The target is an HPt domain-containing protein from *Nitrospina*; domains of this family typically relay phosphoryl groups between signaling proteins by way of a histidine.

Target sequence: MNQPNPSPEKIPVLIPKELSPLIPGYLDDRRQDVERMRAFLEQNDFATLKNLAHMIKGSGASYGFEELSYLGEVLETAADNEPEKIKPTLERMVRYLDNVEIEYV

The binder was a 90-residue minibinder meant to cover one face of the target's helices.

Starting binder sequence: MKTFAEKIIEVAKKYGIEVKKLEIKYKDDVYLHLILKKGDKVVGLFLDEKSKEYYARVGNGKKYIKESNYSEYGDFDEEEVLKILKEAFS

Predicted starting complex, target first:
């Protein structure tokens, strides 16, 4: 019997109401960034992957998504030194994006 | 001498665009957003003082990223700000 994928618990995120019109597009762009980084990994284009990771690191916490900034930093470092970490980190990013639950305050 | 944020606010007011300055705390850092509104459209500008970068996001999903080496108080291009605002509110 295959082990089921763990269902990540919902991840509460509090975000100022003023940002609410920007959030759906921000998150959609991050999902597209994951797909772009997967393609760059297959192409061994670590420089472009690093640049995307840098932008995610720089913007995530500013919108209230602290985990995105952390994962962006991990990806940025991995692009230089530890490419085997890229794929698992991208999967962690997808799980985060799928499980955030936003409360606008 | 005007900061980047002050220049953007000045330009936005000149063109009838609502501006709100929003600070978000994360750990020991404070992040600055300028939120520009006209009708239902929103443009957010994020300023990252540590990296000397700024990022732009339009509420329709587009984003406009400009990496620049800030001079401390004057490395703005007003025409660049107008371009961002025109794209957001066109």
């Amino acid at each position: 019997m295959n082990q089921p994928n763990p269902s990540p618990e919902k991840i509460p995120v509090l975000i100022p109401k003023e940002l609410s019109p920007l959030i759906p597009g921000y998150l959609d762009d991050r999902r597209q960034d994951v797909e772009r980084m997967r393609a760059f990994l297959e192409q061994n284009d670590f420089a472009t992957l690093k640049n995307l990771a840098h932008m995610i690191k720089g913007s995530g916490a500013s919108y209230g998504f602290e985990e995105l900034s952390y994962l962006g930093e991990v990806l940025e470092t991995a692009a230089d030194n530890e490419p085997e970490k890229i794929k698992p980190t991208l999967e962690r990013m997808v799980r985060y994006l799928d499980n955030v639950e936003i409360e606008y305050v | 001498m005007k900061t980047f944020a002050e220049k953007i606010i000045e330009v936005a007011k000149k063109y009838g665009i609502e501006v709100k300055k929003l600070e978000i705390k994360y750990k020991d850092d404070v992040y600055l957003h300028l939120i520009l509104k006209k009708g239902d459209k929103v443009v957010g500008l994020f300023l990252d003082e540590k990296s000397k970068e700024y990022y732009a996001r339009v509420g329709n999903g587009k984003k406009y990223i400009k990496e620049s080496n800030y001079s401390e108080y004057g490395d703005f291009d007003e025409e660049e700000v107008l371009k961002i605002l025109k794209e957001a509110f066109s």

That face mixes several characters. Target residues Leu19, Pro21, Leu22, Tyr26, Met55 and Tyr63 offer greasy or aromatic surface; Gly58, Ser59, Ala61 and Ser62 form a small-residue patch; and Glu18, Asp29, Arg30 and Glu66 add charge. In the starting model, binder strands covered it. Leu22, Ile24 and Ile35 supplied hydrophobic contacts, His33 and Phe46 reached Ser62, Lys20 paired with Glu18, and Arg57 paired with Asp29.

Nothing here was tested at the bench: the structures came from a prediction model, and so did every judgment of whether a substitution helped or hurt.

### Step 1: positions 24 and 35

Ile24→Leu + Ile35→Gln was predicted to weaken binding by a large margin, so the current lead stayed as it was. In the lead, binder Ile24 touched target Pro16 and Ile35 touched target Leu19. Neither replacement could be placed with confidence. Gln35 probably suited greasy Leu19 poorly because it is polar, but the pair does not show which substitution did the harm.

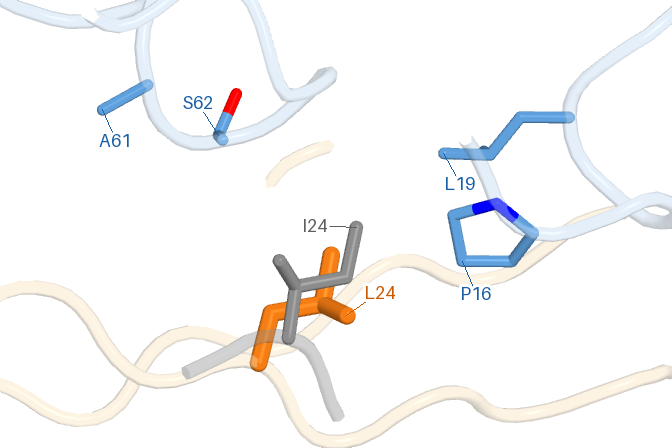
Ile24→Leu near target residues Pro16, Leu19, Ala61 and Ser62, with the old side chain gray, the new one orange and the target blue. In every panel, a dashed line is a polar contact in that particular model; the discussion ignores those that don't recur across predictions.

### Step 2: positions 27 and 33

The Lys27→Ser + His33→Ala variant looked like a worse binder than the current lead, by prediction, and was dropped. His33 had rested against target Leu19, Ser62 and Tyr63, and its side chain had hydrogen-bonded to the backbone of Ser62. Ala33 kept none of this, plausibly because its side chain is so small. Lys27 had no lasting contact before or after, though its share of the loss was not isolated.

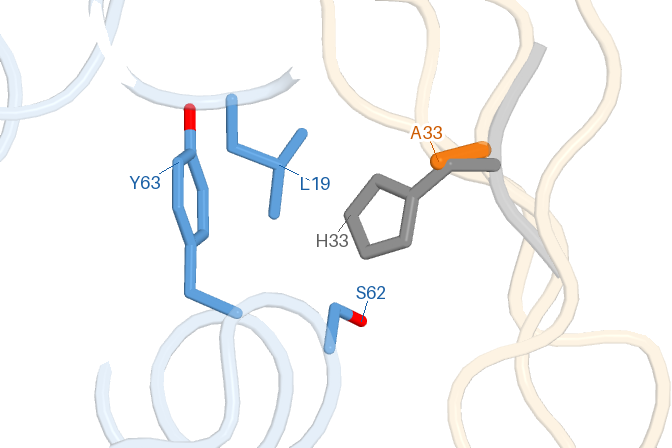
His33→Ala beside target residues Leu19, Ser62 and Tyr63.

### Step 3: position 57

In our computational screen, Arg57→Tyr was predicted to weaken binding, and the lead was kept. Arg57 had lain against target Leu22 and Tyr26, formed a salt bridge with Asp29 and hydrogen-bonded to the backbone of Gly25, despite the nearby positive charge of target Arg30. Tyr57 only grazed its surroundings. Uncharged tyrosine cannot replace the salt bridge, which likely contributed to the loss.

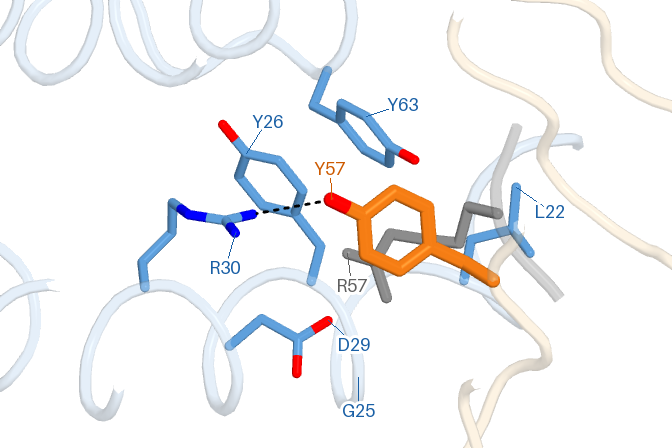
Arg57→Tyr among target residues Leu22, Gly25, Tyr26, Asp29, Arg30 and Tyr63.

### Step 4: position 33

When His33→Phe was modeled, the complex with the target was predicted to be destabilized, so His33 remained. The model gave no trustworthy placement for Phe33, leaving its contacts unknown. One likely cost is the hydrogen bond from the His33 side chain to the backbone of target Ser62, which phenylalanine's hydrocarbon ring cannot make.

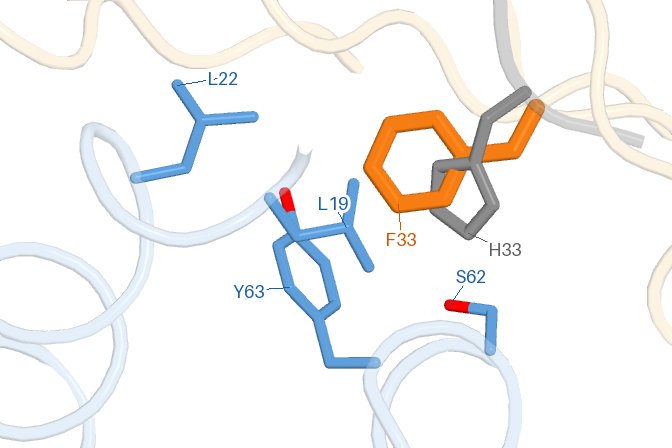
His33→Phe near target residues Leu19, Leu22, Ser62 and Tyr63.

### Step 5: position 20

Lys20→Arg had almost no predicted effect on binding, and the lead was left unchanged. Lys20 both packed against target Glu18 and formed a salt bridge with it; Arg20 preserved the salt bridge. Since both side chains carry a positive charge, either could plausibly satisfy this acidic residue.

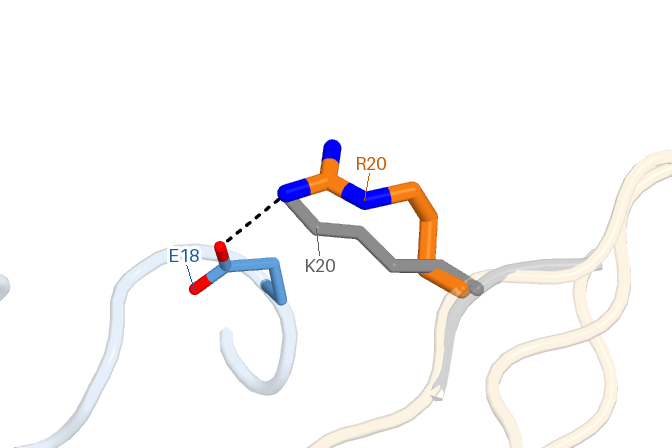
Lys20→Arg beside target residue Glu18.

### Step 6: position 56

The Ala56→Ile variant looked like a better binder than the current lead, by prediction, and became the new lead. Position 56 sits on the same strand as Arg57, yet neither Ala56 nor Ile56 held a lasting contact with the target. The interface contacts therefore do not explain the gain.

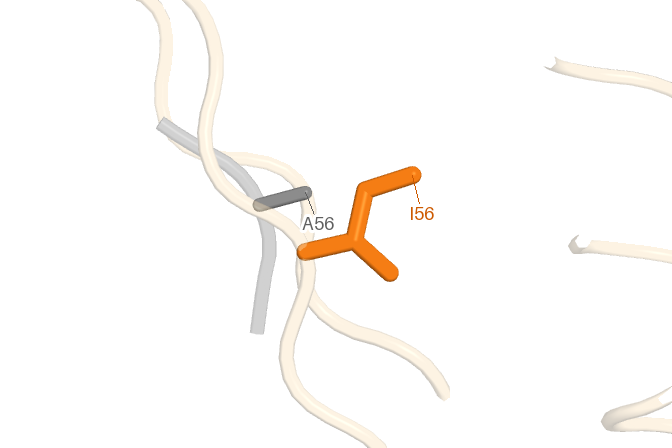
Ala56→Ile, with no target residue close enough to be drawn.

### Step 7: position 67

In our computational screen, Glu67→Pro was predicted to weaken binding, so Glu67 was retained. This loop residue had made only slight contact with target Met55, and Pro67 made none. The binder's pose also shifted. Proline restricts the backbone, which may have disturbed this loop; losing so minor a contact seems a thin explanation by itself.

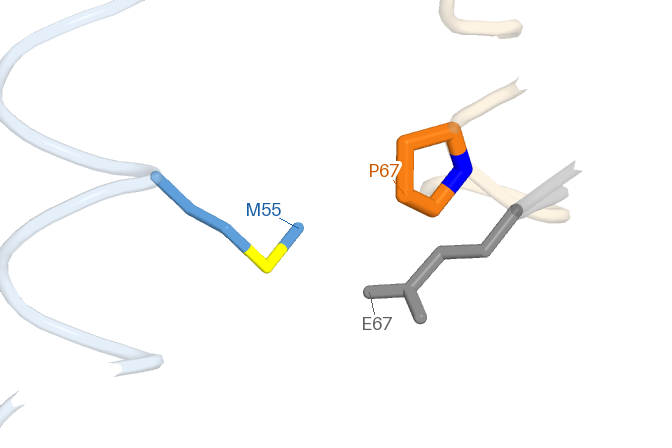
Glu67→Pro near target residue Met55.

### Step 8: positions 33 and 43

When His33→Tyr + Val43→Ile was modeled, the complex with the target was predicted to be strongly destabilized, and the lead stood. His33 still touched target Leu19, Ser62 and Tyr63 in the lead, while Val43 had no steady contact. Neither new side chain was positioned reliably. Tyrosine's bulk may have fitted poorly at position 33, but the two changes were not separated.

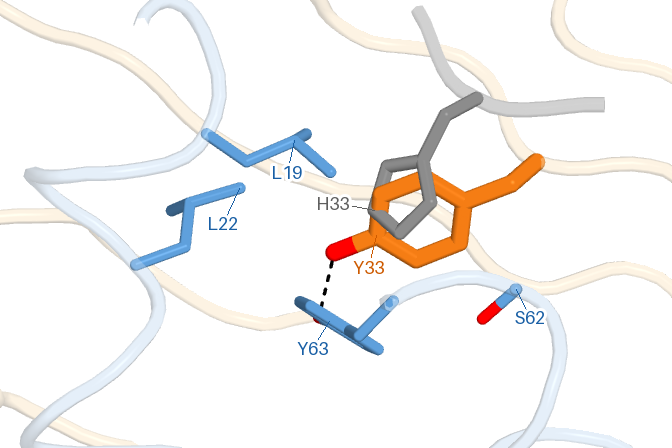
His33→Tyr near target residues Leu19, Leu22, Ser62 and Tyr63.

### Step 9: positions 33 and 63

His33→Met + Lys63→Asn was predicted to weaken binding, and neither substitution was kept. Met33 held on to target Leu19 and Tyr63 but lost Ser62, which binder Tyr31 also released. Lys63 had paired with target Asp29, close to like-charged Arg30; Asn63 made no steady contact. Asparagine carries no charge, so the lost salt bridge offers one possible reason, alongside the change at 33.

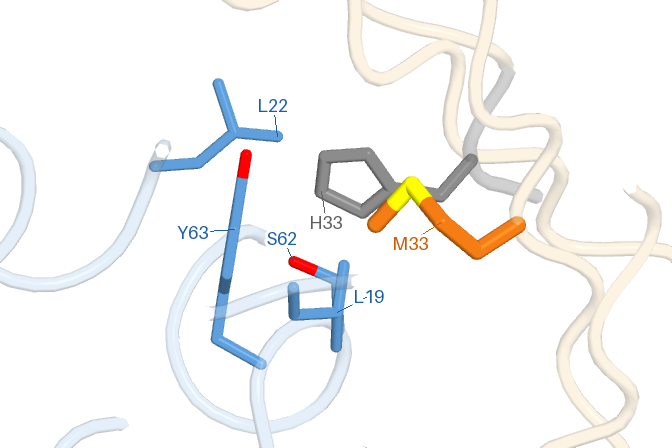
His33→Met near target residues Leu19, Leu22, Ser62 and Tyr63.

### Step 10: positions 24 and 35

The Ile24→Leu + Ile35→Thr variant looked like a far worse binder than the current lead, by prediction, and was set aside. Leu24 kept Ile24's contact with target Ser62 and added Ala61. Thr35 kept Leu19 but lost Glu18. The pose moved, and binder Leu22 lost Pro16 and Leu19 while Tyr26 lost Glu66. Threonine's smaller, more polar side chain may have supported this region less well, though Leu24 could share the blame.

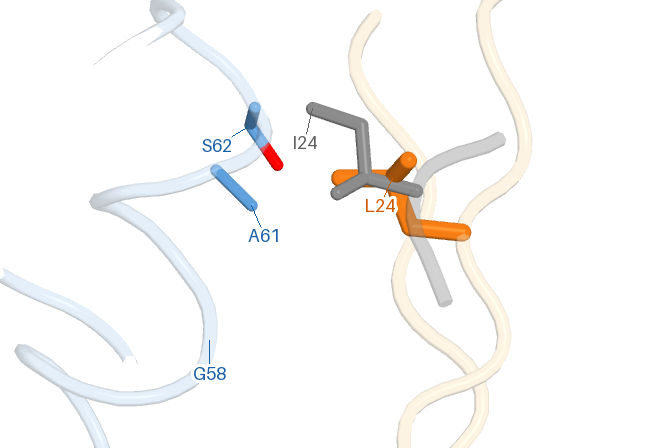
Ile24→Leu near target residues Gly58, Ala61 and Ser62, with the old binder laid onto the new pose.

### Step 11: position 33

In our computational screen, His33→Met was predicted to weaken binding, so histidine stayed in the lead. Met33 kept target Ser62 and Tyr63 but lost Leu19. Elsewhere, binder Leu22 also left Leu19, and Tyr31 lost Ala61 and Ser62, while Ile24 gained Ala61. Contact around Leu19 and Ser62 thus thinned overall, a reasonable explanation for the loss.

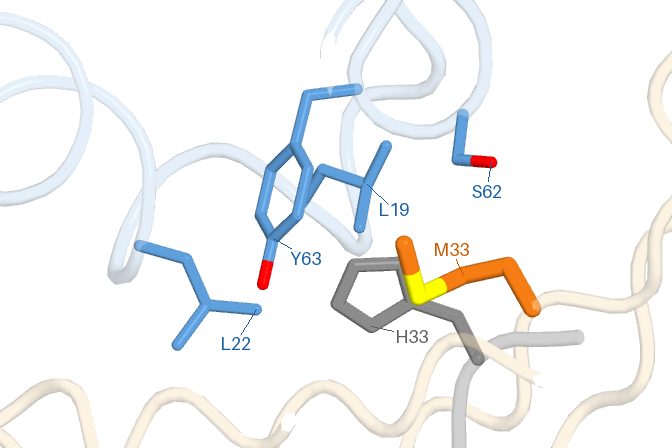
His33→Met near target residues Leu19, Leu22, Ser62 and Tyr63.

### Step 12: positions 33 and 61

When His33→Met + Gly61→Pro was modeled, the complex with the target was predicted to be stabilized, and both substitutions entered the lead. Met33 again touched target Ser62 and Tyr63 but not Leu19. Neither Gly61 nor Pro61 had a steady contact. The pose shifted, and binder Tyr26 gave up Glu66 while its side chain hydrogen-bonded to Glu73 and to the backbone of Tyr70. Since Met33 alone had scored worse, proline, perhaps by stiffening the loop, seems to have mattered in this pairing; it was not tried alone.

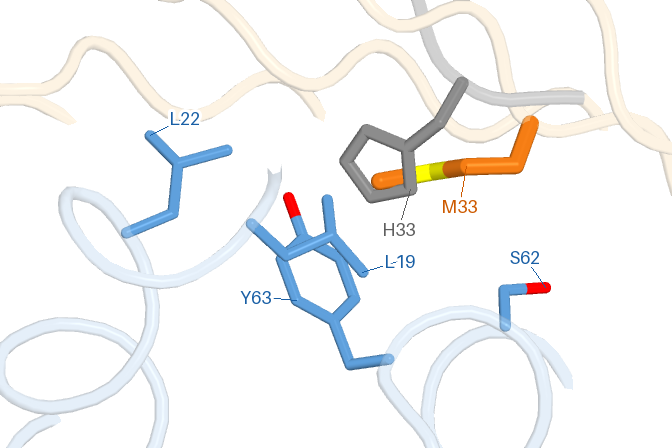
His33→Met, from the variant that also carried Gly61→Pro, near target residues Leu19, Leu22, Ser62 and Tyr63.

### Step 13: positions 46 and 71

Phe46→Met + Ser71→Glu was predicted to improve binding, and the pair was carried forward. Phe46 had covered target Gly58, Ser59 and Ser62; Met46 kept only Ser62. Ser71 had hydrogen-bonded to Asp29, whereas Glu71 formed a salt bridge with Arg30, despite sitting near like-charged Asp29 and Asp33. Met33 regained Leu19, while Tyr26 lost its new hydrogen bonds. The Arg30 salt bridge may have helped, but the pair leaves the credit undivided.

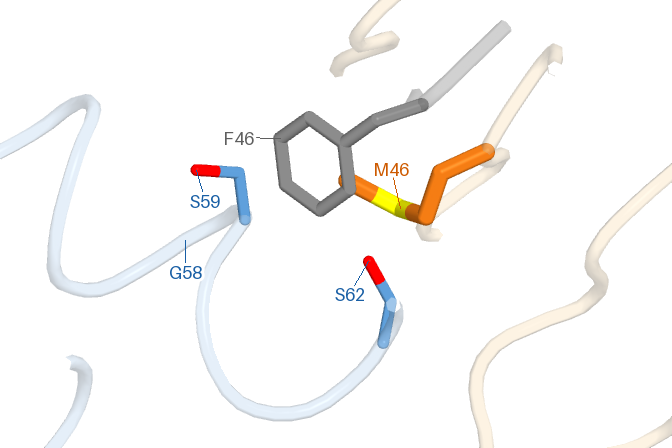
Phe46→Met near target residues Gly58, Ser59 and Ser62.

### Step 14: position 76

The Phe76→Trp variant looked like a far worse binder than the current lead, by prediction, so Phe76 was kept. Neither side chain held a steady target contact. The pose nevertheless shifted, and binder Tyr55 lost target Tyr26, Ser59 and Tyr63. Tryptophan's greater size may have disturbed the binder and, indirectly, those contacts.

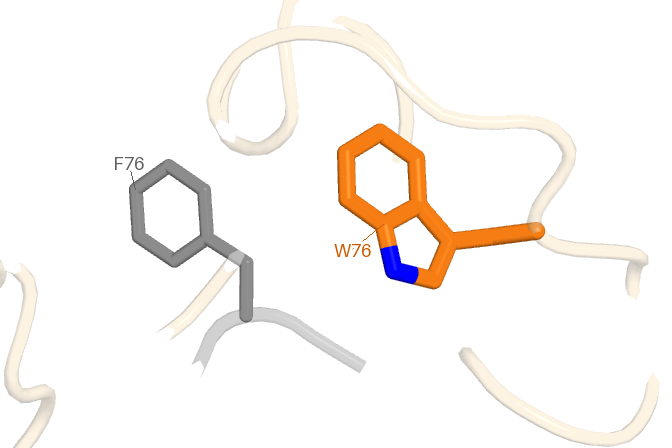
Phe76→Trp with the old binder laid onto the new pose and no target residue close enough to be drawn.

### Step 15: position 53

In our computational screen, Glu53→Asp was predicted to weaken binding greatly, and the lead did not change. Glu53 had hydrogen-bonded to target His54, but Asp53 could not be placed dependably. The two share a negative charge, so aspartate's shorter side chain is the likelier problem.

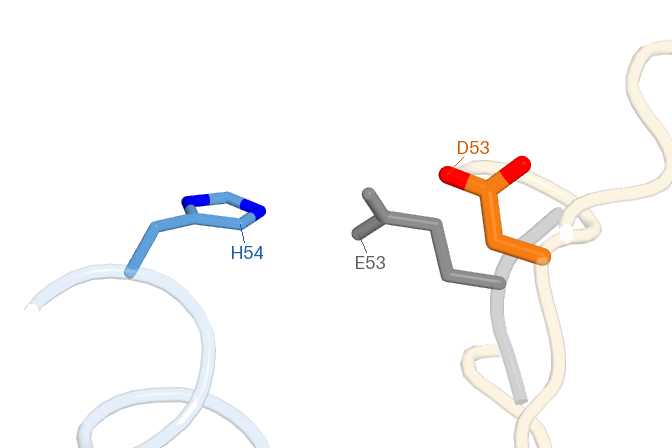
Glu53→Asp beside target residue His54.

### Step 16: position 20

When Lys20→His was modeled, the complex with the target was predicted to be severely destabilized, and Lys20 stayed. Lysine had packed against target Glu18 and formed a salt bridge with it; the placement of His20 was uncertain. Histidine is often uncharged near neutral pH, making it a less dependable partner for glutamate. That fits the tolerance for arginine here.

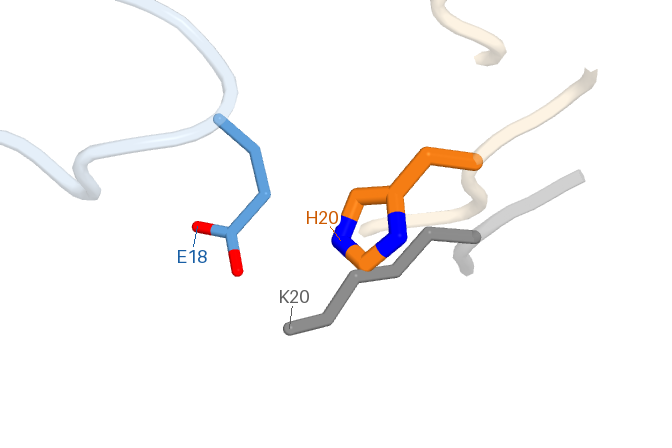
Lys20→His beside target residue Glu18.

### Step 17: position 65

Ile65→Pro was predicted to improve binding, and it joined the lead. Neither Ile65 nor Pro65 touched the target steadily. Nearby, however, binder Pro61 gained target Pro21, and Tyr64 gained Pro24 and Gly25. The stiffer proline may have favored a loop shape that brought these neighbors into contact.

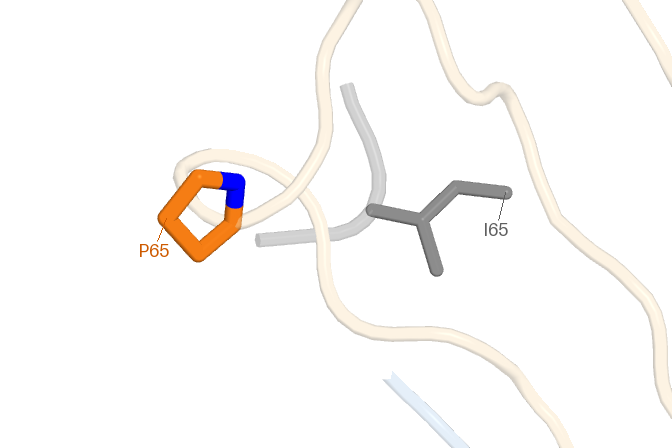
Ile65→Pro with the old binder laid onto the new pose and no target residue close enough to be drawn.

### Step 18: positions 46 and 64

The Met46→Leu + Tyr64→Arg variant looked like a worse binder than the current lead, by prediction, and was not adopted. Leu46 kept target Ser62 and added Ser59. Tyr64 had touched Pro24 and Gly25 and hydrogen-bonded to Asp28, but Arg64 had no steady contact. Binder Tyr31 and Tyr73 also lost Ser62 and Gly58, respectively. The loss of Tyr64's aromatic surface is a plausible cause, though the pair leaves Leu46's effect unknown.

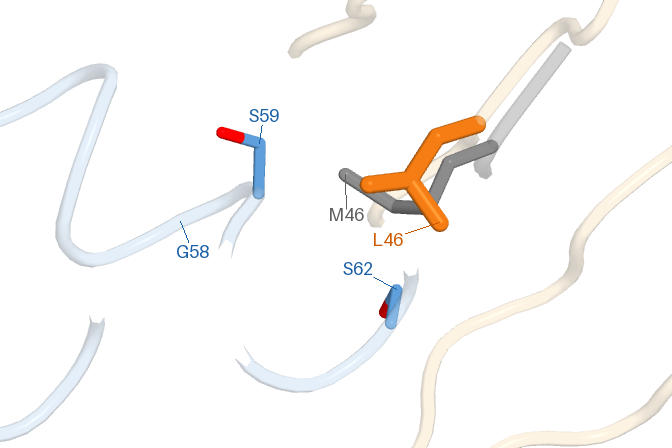
Met46→Leu near target residues Gly58, Ser59 and Ser62.

### What this target asks of a binder

The best design overall was the lead from Step 17, predicted to bind far better than the starting binder. It combined Met33, Met46, Ile56, Pro61, Pro65 and Glu71.

Final binder sequence: MKTFAEKIIEVAKKYGIEVKKLEIKYKDDVYLMLILKKGDKVVGLMLDEKSKEYYIRVGNPKKYPKESNYEEYGDFDEEEVLKILKEAFS

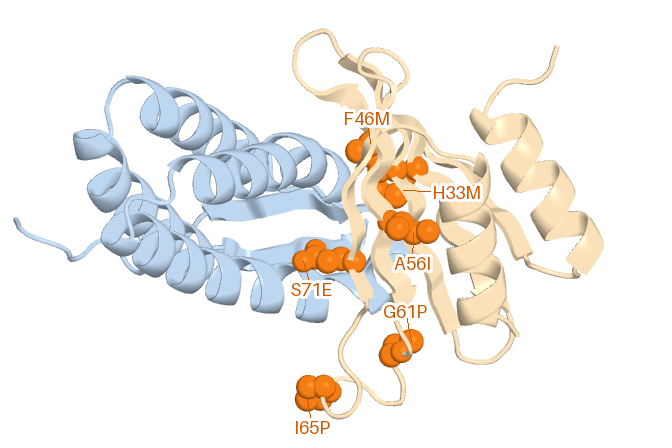
The whole final complex, with the target pale blue, the binder pale orange and the side chains that differ from the start shown as orange spheres.

The predictions favor a hydrophobic strand surface edged with well-matched charges. Binder Leu22, Ile24 and Ile35 cover the region around target Pro16, Leu19 and Ser62; exchanging both isoleucines, with a polar residue at 35, was costly each time. Position 20 wants a dependable positive charge for Glu18: lysine or arginine, not histidine. Arg57 serves Asp29 better than tyrosine did, and Glu53 should keep its length opposite His54.

Position 33 depends on context. Alanine and tyrosine failed in pairs, phenylalanine and methionine failed alone, yet methionine succeeded alongside Pro61. Met46 and Glu71 were favored together, so their separate worth remains open. An aromatic residue at 64 appears useful against Pro24 and Gly25, although its replacement was tested only alongside Leu46.

Residues away from the interface matter too. Ile56 and Pro65 were favored without touching the target, while Trp76 was strongly disfavored. Proline suited the loop at 65, and at 61 in combination, but not at 67. The predictions therefore favor judging loop stiffness site by site and avoiding extra bulk at position 76.